The target is the ribosomal processing cysteine protease Prp from Spirochaetota.

Target sequence: MIQIRIQTKRNEFVLEVEGHAGLGKKGEDILCASVSGMVQMLELGLLALAGLSEKNIEKKDGFLKLHCFFNQESDVLLKTFILSAKVLERQNPEKIKVFQIEKTVKQ

Starting nanobody, numbered sequentially like the target: EVQLVESGGGLVQTGGSLRLSCTASGSISDLLAMGWYRQVPGTQYELVAGINVGGSINYEDSVKGRFTISRDNAKNTLYLQMNSLKPEDTGMYYCAGLPVDRLGQSWGQGTQVTVSS

Computed backbone of the complex, before any changes:
């Protein structure tokens, strides 16, 4: 199962993507490739357009975690990624789960 | 492979100025985006100022109006002019650039900026 976790705070977000590499089943390879392509596109966009530091990226086989500050560019890129991920989740509910967690400090 | 070397850090009093330089070993025009970063103590690297793809410039809110990023392609050098420095500007400052031919930044070793009260 591919898990996509988005945690948002006031000025920053954390994205975790897990299980998008090498599931081995026919049809699952296509889905993993789609998610991997979306992640690579997001990563490049954040690095090139939004000032993400690669030092805030942790990558392993089938796992990516990144920590990004919000600006105009990263907000749009993240929203676009979430929209695309939710379309895939709707089409593949047993294979992809999207978790969104919003942390708001209220005083 | 582009290598980046920062210089121009040092000790300065509150209200002072510093100019950081970042010199590339290859052509700086081969970088899609470049910027200055500082590490938030105990956490993450924060963009201070950057020149993005297409030439747009981003500044962290706390440095707007005080810091100016610029690039000299002929000298293969990225600059950060830091005016009206405050103690909270103290930190290790890094130059980083994103090459056109790979997904991954080249990073300098950093230069220390210390702002005394």
């Amino acid at each position: 199962m591919i898990q996509i976790r988005i945690q948002t705070k006031r000025n920053e977000f954390v994205l975790e993507v897990e299980g998008h590499a090498g599931l081995g089943k026919k049809g699952e390879d296509i889905l993993c490739a789609s998610v991997s392509g979306m992640v690579q596109m997001l990563e490049l966009g954040l690095l090139a357009l939004a000032g993400l530091s690669e030092k805030n990226i942790e990558k392993k086989d089938g796992f990516l975690k990144l920590h990004c500050f919000f600006n105009q560019e990263s907000d749009v890129l993240l929203k676009t990624f979430i929209l695309s991920a939710k379309v895939l989740e709707r089409q593949n509910p047993e294979k992809i789960k999207v978790f969104q967690i919003e942390k708001t400090v209220k005083q | 492979e582009v290598q980046l070397v920062e210089s121009g850090g040092g000790l300065v009093q509150t209200g002072g100025s510093l100019r950081l330089s970042c010199t590339a070993s290859g052509s700086i025009s081969d970088l899609l985006a470049m910027g200055w970063y500082r590490q938030v103590p105990g956490t993450q690297y924060e963009l201070v100022a950057g020149i993005n793809v297409g030439g747009s410039i981003n500044y962290e809110d706390s440095v707007k109006g005080r810091f100016t990023i610029s690039r000299d392609n002929a000298k293969n050098t990225l600059y950060l002019q830091m005016n009206s420095l405050k103690p909270e500007d103290t930190g290790m400052y890094y130059c980083a650039g994103l090459p056109v031919d790979r997904l991954g930044q080249s990073w300098g070793q950093g230069t220390q900026v210390t702002v005394s009260s």

All structures and binding outcomes here are predictions, with no experimental measurements behind them.

## Round 1

Problem: What is the predicted effect on binding of the nanobody substitutions A33I, L98D and L103V?

Solution: Strongly negative. In the starting design, A33 (CDR1) rests against target A48, while in CDR3, L98 meets target L47 and A48, and L103 meets target L44. The variant has no reliable pose. Aspartate plausibly suits this nonpolar helix poorly, though any of the substitutions could be responsible.

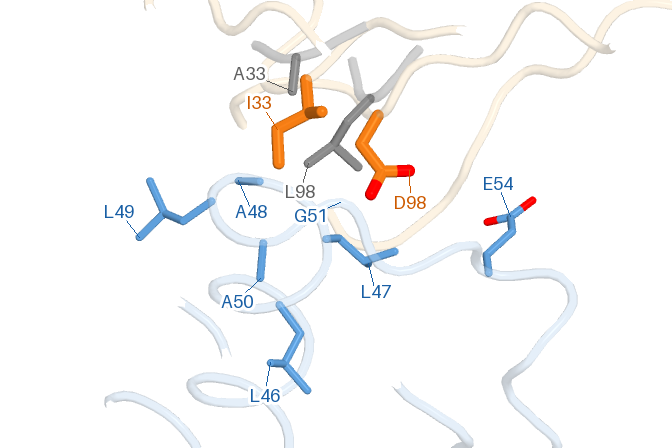
A33I and L98D, overlaid on the earlier pose near target L47 and A48, with old side chains gray, new ones orange and target residues blue. Here and below, any dashes link polar atoms that lie close in one sampled model; some don't hold up in repeat predictions, and the text doesn't count them.

## Round 2

Problem: How would you characterise the predicted effect of N58K, L98R and L103M?

Solution: Very unfavourable: binding suffers, and no dependable pose emerges. N58 (CDR2) only grazes target L49 and E73, so the likelier cost lies in replacing both CDR3 leucines, one with a charged residue.

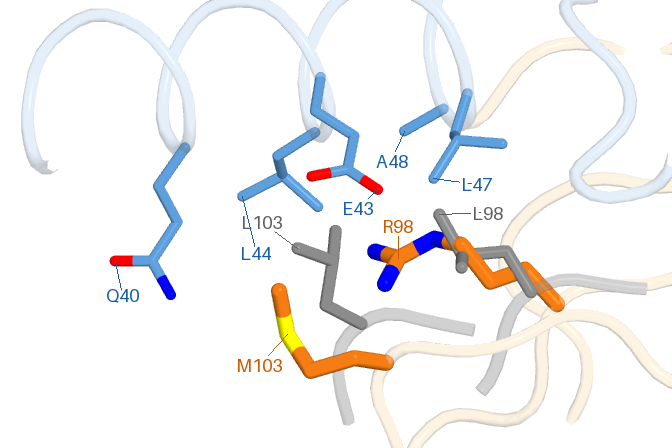
L98R and L103M beside target L44, L47 and A48.

## Round 3

Problem: Does predicted binding drop with L103K and Q105K?

Solution: Yes, steeply, leaving the pose uncertain. Q105 (CDR3) hydrogen-bonds to the backbone of target loop residues L52 and E54. Lysine cannot both donate and accept hydrogen bonds as that amide can, and K103 puts a charge where leucine meets target L44.

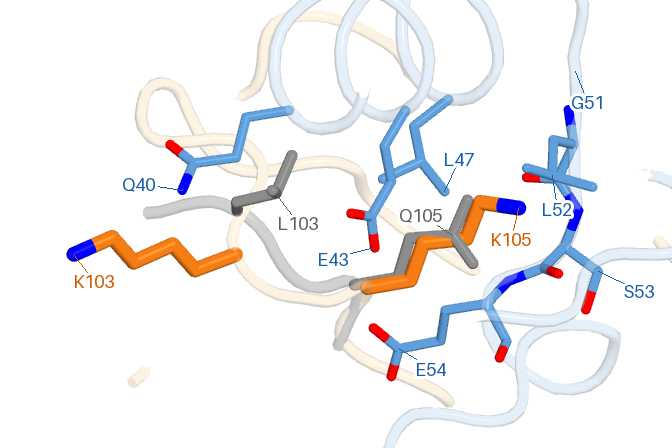
Q105K and L103K, overlaid on the earlier pose near target E43, L52 and E54.

## Round 4

Problem: In which direction do G54F and G104R push predicted binding?

Solution: Upward. Both glycines offer little contact, whereas F54 (CDR2) lies against target L49 and R104 (CDR3) against target E54. The hydrogen bond to the target's L49 backbone passes from binder N52 to N58. Either added side chain may help, and this becomes the best design so far.

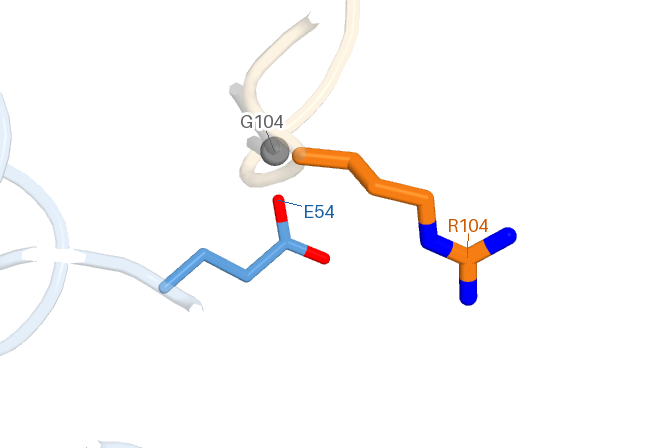
G104R beside target E54.

## Round 5

Problem: What is the predicted effect of L32W, L103I and Q105F?

Solution: Strongly negative, with no trustworthy pose. L32 (CDR1) only brushes target L44 and A48. Tryptophan may crowd that spot, isoleucine reshapes the contact with target Q40, E43 and L44, and phenylalanine cannot make Q105's side-chain hydrogen bonds.

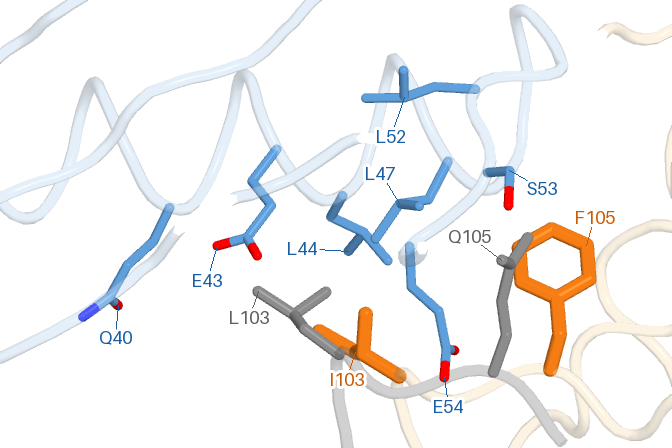
Q105F and L103I near target L44, L52 and E54.

## Round 6

Problem: How would you characterise the predicted effect of L32N, F54N and R104L?

Solution: Very unfavourable, and the variant cannot be placed with confidence. Asparagine offers target L49 less nonpolar surface than F54 does, and leucine offers target E54 no polar partner. Both mismatches may contribute.

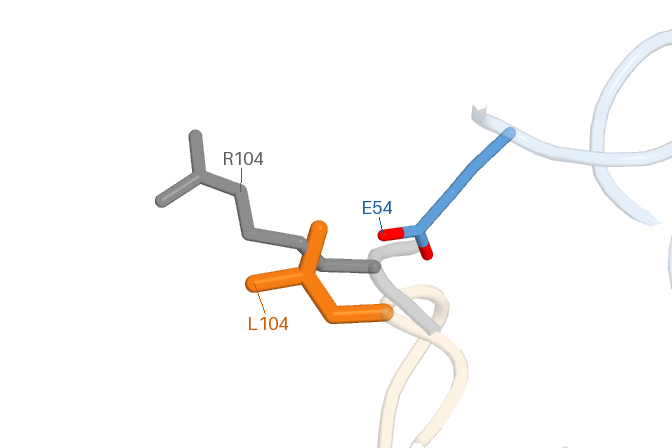
R104L beside target E54.

## Round 7

Problem: Does predicted binding drop with S56K and N58L?

Solution: No, it climbs. S56 (CDR2) has no stable contact, but K56 forms a salt bridge with target E73. L58 trades asparagine's hydrogen bond to the target's L49 backbone for packing against target A50. The new contacts seem to outweigh the loss, and both substitutions carry forward.

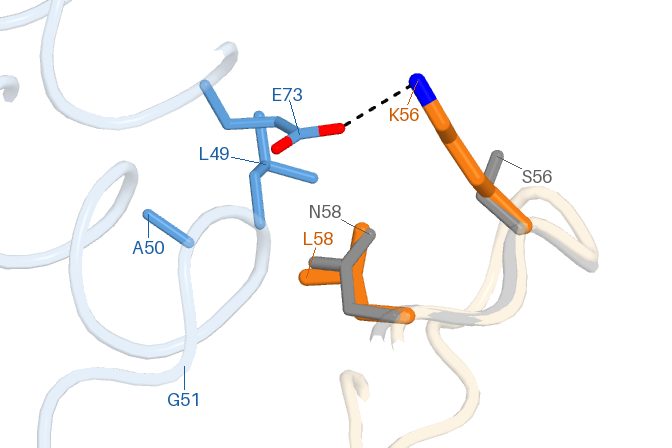
N58L and S56K near target L49, A50 and E73.

## Round 8

Problem: In which direction do D30N, L31F and R104H push predicted binding?

Solution: Upward. R104 by now only grazes target E54, whereas H104 lies against it and hydrogen-bonds to it. That is the likeliest gain, since CDR1 positions 30 and 31 make no lasting contact before or after. Binder Q105 loses its contact with target L47. All three substitutions join the best design so far.

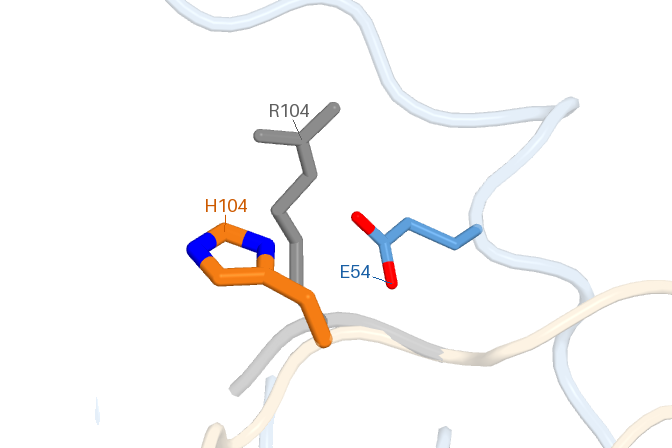
R104H beside target E54.

## Round 9

Problem: What is the predicted effect of F54Y, K56Q and Q105L?

Solution: Strongly negative. Y54 still meets target L49, but Q56 gives up the salt bridge to target E73. L105 keeps its backbone hydrogen bond to target E54 while losing the side-chain bonds to the loop. Binder H104 also loses its bond to E54, and a new one from W107 apparently cannot compensate.

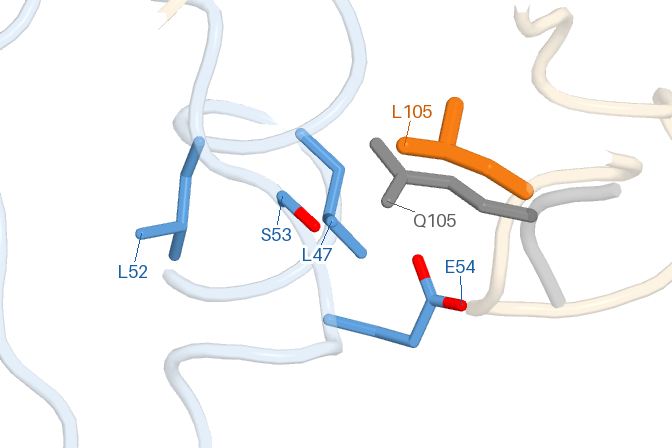
Q105L beside target L52, S53 and E54.

## Round 10

Problem: How would you characterise the predicted effect of L58F and L103F?

Solution: Unfavourable: binding suffers. F103 improves on leucine's now faint contact, packing against target Q40 and L44. However, F58 loses leucine's contacts with target A50 and E73 and merely skims target N71, suggesting that the ring fits poorly.

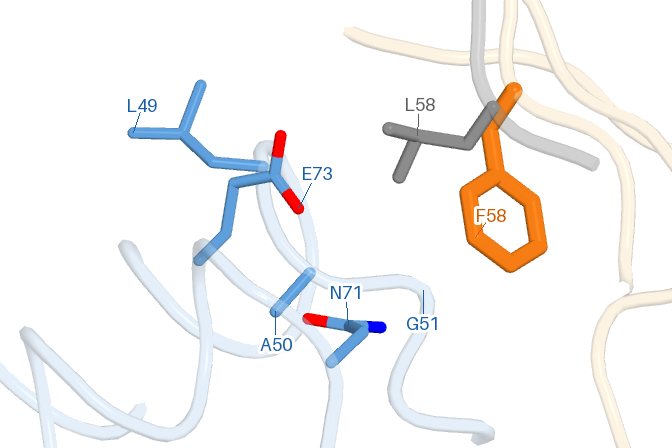
L58F near target A50, N71 and E73.

## Round 11

Problem: Does predicted binding drop with A33V and Q105I?

Solution: Yes, sharply, and no credible pose remains. Valine adds bulk where alanine meets target A48, and isoleucine has no amide for the backbone of target L52 and E54. Either could be costly.

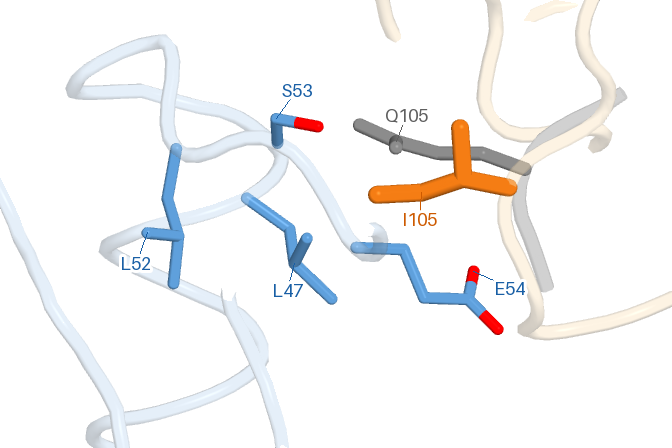
Q105I, overlaid on the earlier pose near target L52, S53 and E54.

## Round 12

Problem: In which direction do L98Y and Q105R push predicted binding?

Solution: Steeply downward, with the pose unresolved. Tyrosine may be too large for leucine's place against target L47 and A48. Arginine can donate hydrogen bonds, but probably cannot match glutamine's fit to the target loop.

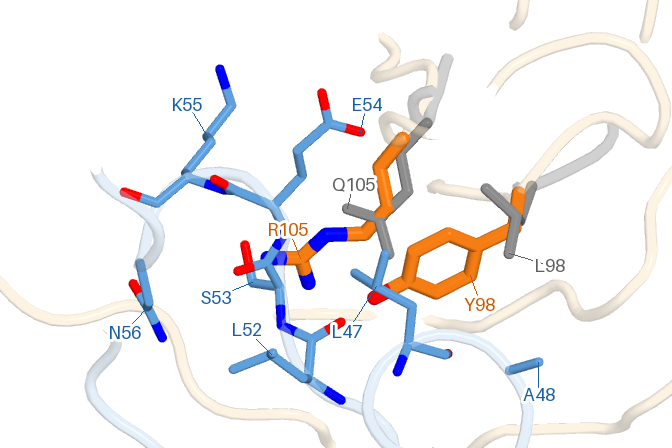
Q105R and L98Y, overlaid on the earlier pose near target L47, A48 and E54.

## Round 13

Problem: What is the predicted effect of L32H and K56I?

Solution: Strongly negative. H32 brushes target L44 and A48 much as leucine does. I56 makes no lasting contact, and binder L58 also slips off target E73. The lost K56 salt bridge is the most evident explanation.

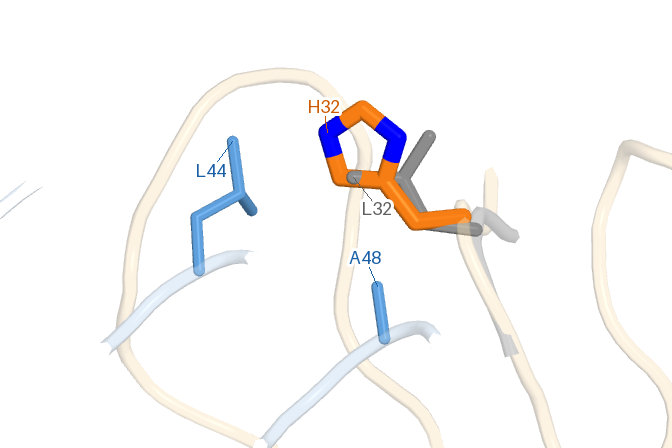
L32H beside target L44 and A48.

## Round 14

Problem: How would you characterise the predicted effect of A33V, L58R and H104N?

Solution: Very unfavourable. V33 still meets target A48, and R58 gains a salt bridge to target E73 but loses target A50. N104 hardly reaches target E54, and binder Y37 replaces Q105 in bonding to the target's L52 backbone. The new salt bridge seems unable to repay these losses.

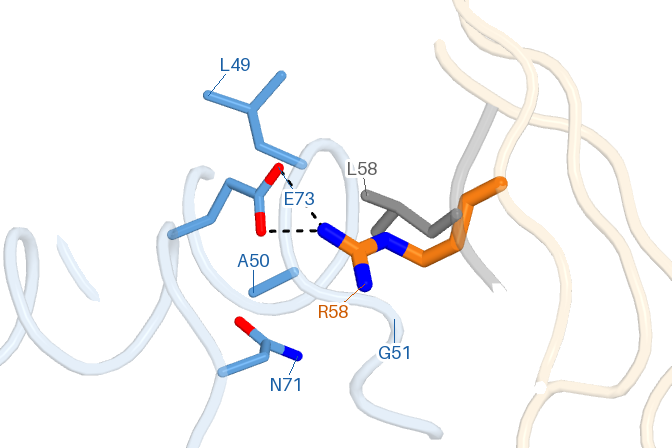
L58R near target A50 and E73.

## Round 15

Problem: Does predicted binding drop with K56P, L58P and L103A?

Solution: Yes, heavily. P56 forfeits the salt bridge, P58 touches target E73 but leaves target A50, and A103 no longer reaches target L44. Two prolines, lacking backbone NH groups, may also distort CDR2.

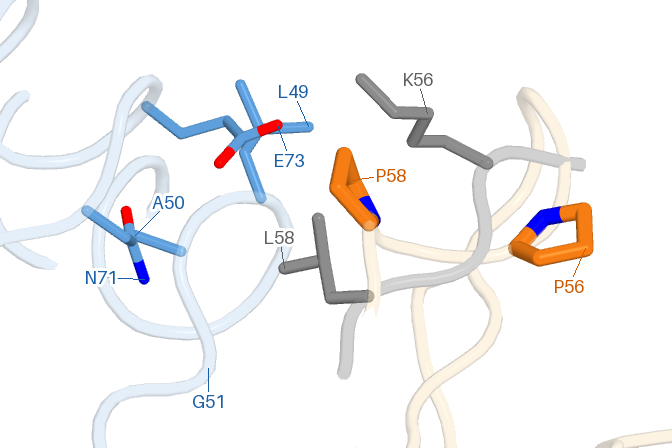
L58P and K56P near target A50 and E73.

## Round 16

Problem: In which direction do K56H and Q105K push predicted binding?

Solution: Far downward, without a reliable pose. Histidine, shorter and mostly neutral, is probably a poor replacement for lysine opposite target E73. Meanwhile, K105 removes the amide that grips the target loop.

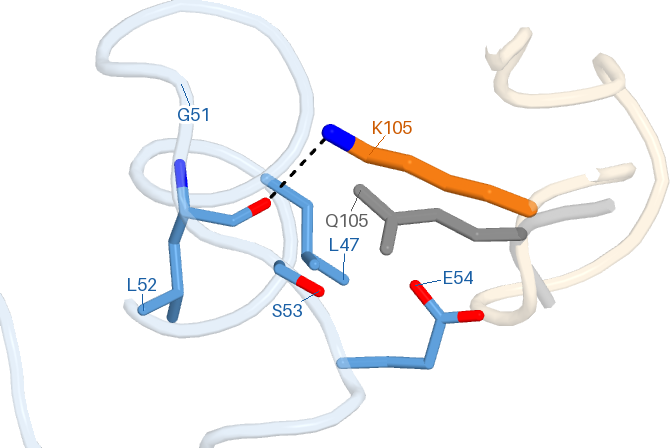
Q105K beside target L52, S53 and E54.

## Round 17

Problem: What is the predicted effect of A33S and F54M?

Solution: Positive. S33 keeps alanine's contact with target A48, while M54 touches target L49 only lightly. Binder N52 regains its packing and hydrogen bond with L49, and V53 its backbone bond with A48, although L58 leaves target E73. Removing the ring may let CDR2 settle against the helix. Both substitutions are kept.

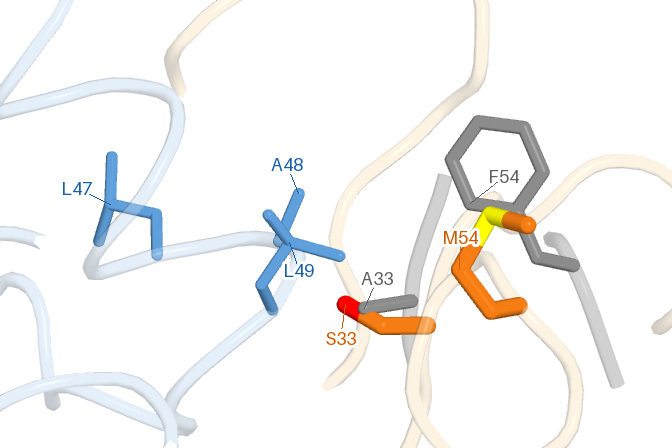
A33S and F54M near target L47, A48 and L49.

## What the target wants

The round 17 design is the best overall: EVQLVESGGGLVQTGGSLRLSCTASGSISNFLSMGWYRQVPGTQYELVAGINVMGKILYEDSVKGRFTISRDNAKNTLYLQMNSLKPEDTGMYYCAGLPVDRLHQSWGQGTQVTVSS

It carries D30N, L31F, A33S, G54M, S56K, N58L and G104H. Its predicted binding is far better than the starting design's, with moderate confidence in the interface.

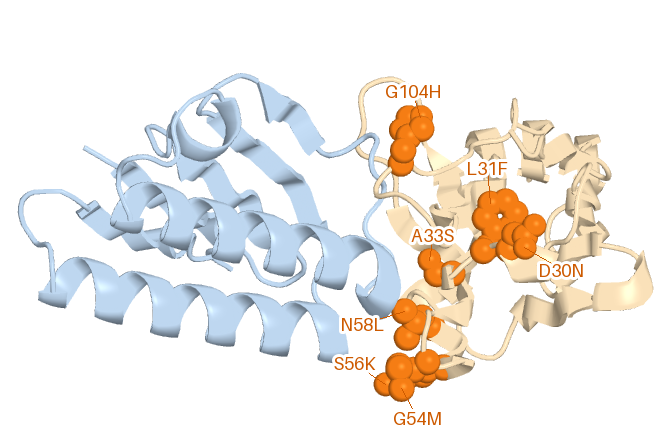
The final complex, with the target pale blue, the binder pale orange and side chains that differ from the start as orange spheres.

Because substitutions always come in groups, preferences at single positions are inferences. Against the target's nonpolar stretch from L44 to A50, the predictions favour leucines at binder positions 58, 98 and 103, and a small residue, alanine or serine, at 33. Binder N52 and V53 add hydrogen bonds to the backbone there, while position 54 accepts phenylalanine or methionine.

For polar contacts, the predictions favour binder K56 opposite target E73, H104 opposite target E54, and Q105 against the backbone of target L52 and E54. The untested framework residues Y37, Q44, Y45, E46 and W107 complete the interface, covering target G51, S53, K55, N56, H67 and F69.

The predictions argue against replacing Q105, K56 or the CDR3 leucines, branching at position 33, and putting charge, a ring or proline at 58. Every variant with such a change fares worse, even when it gains contacts elsewhere.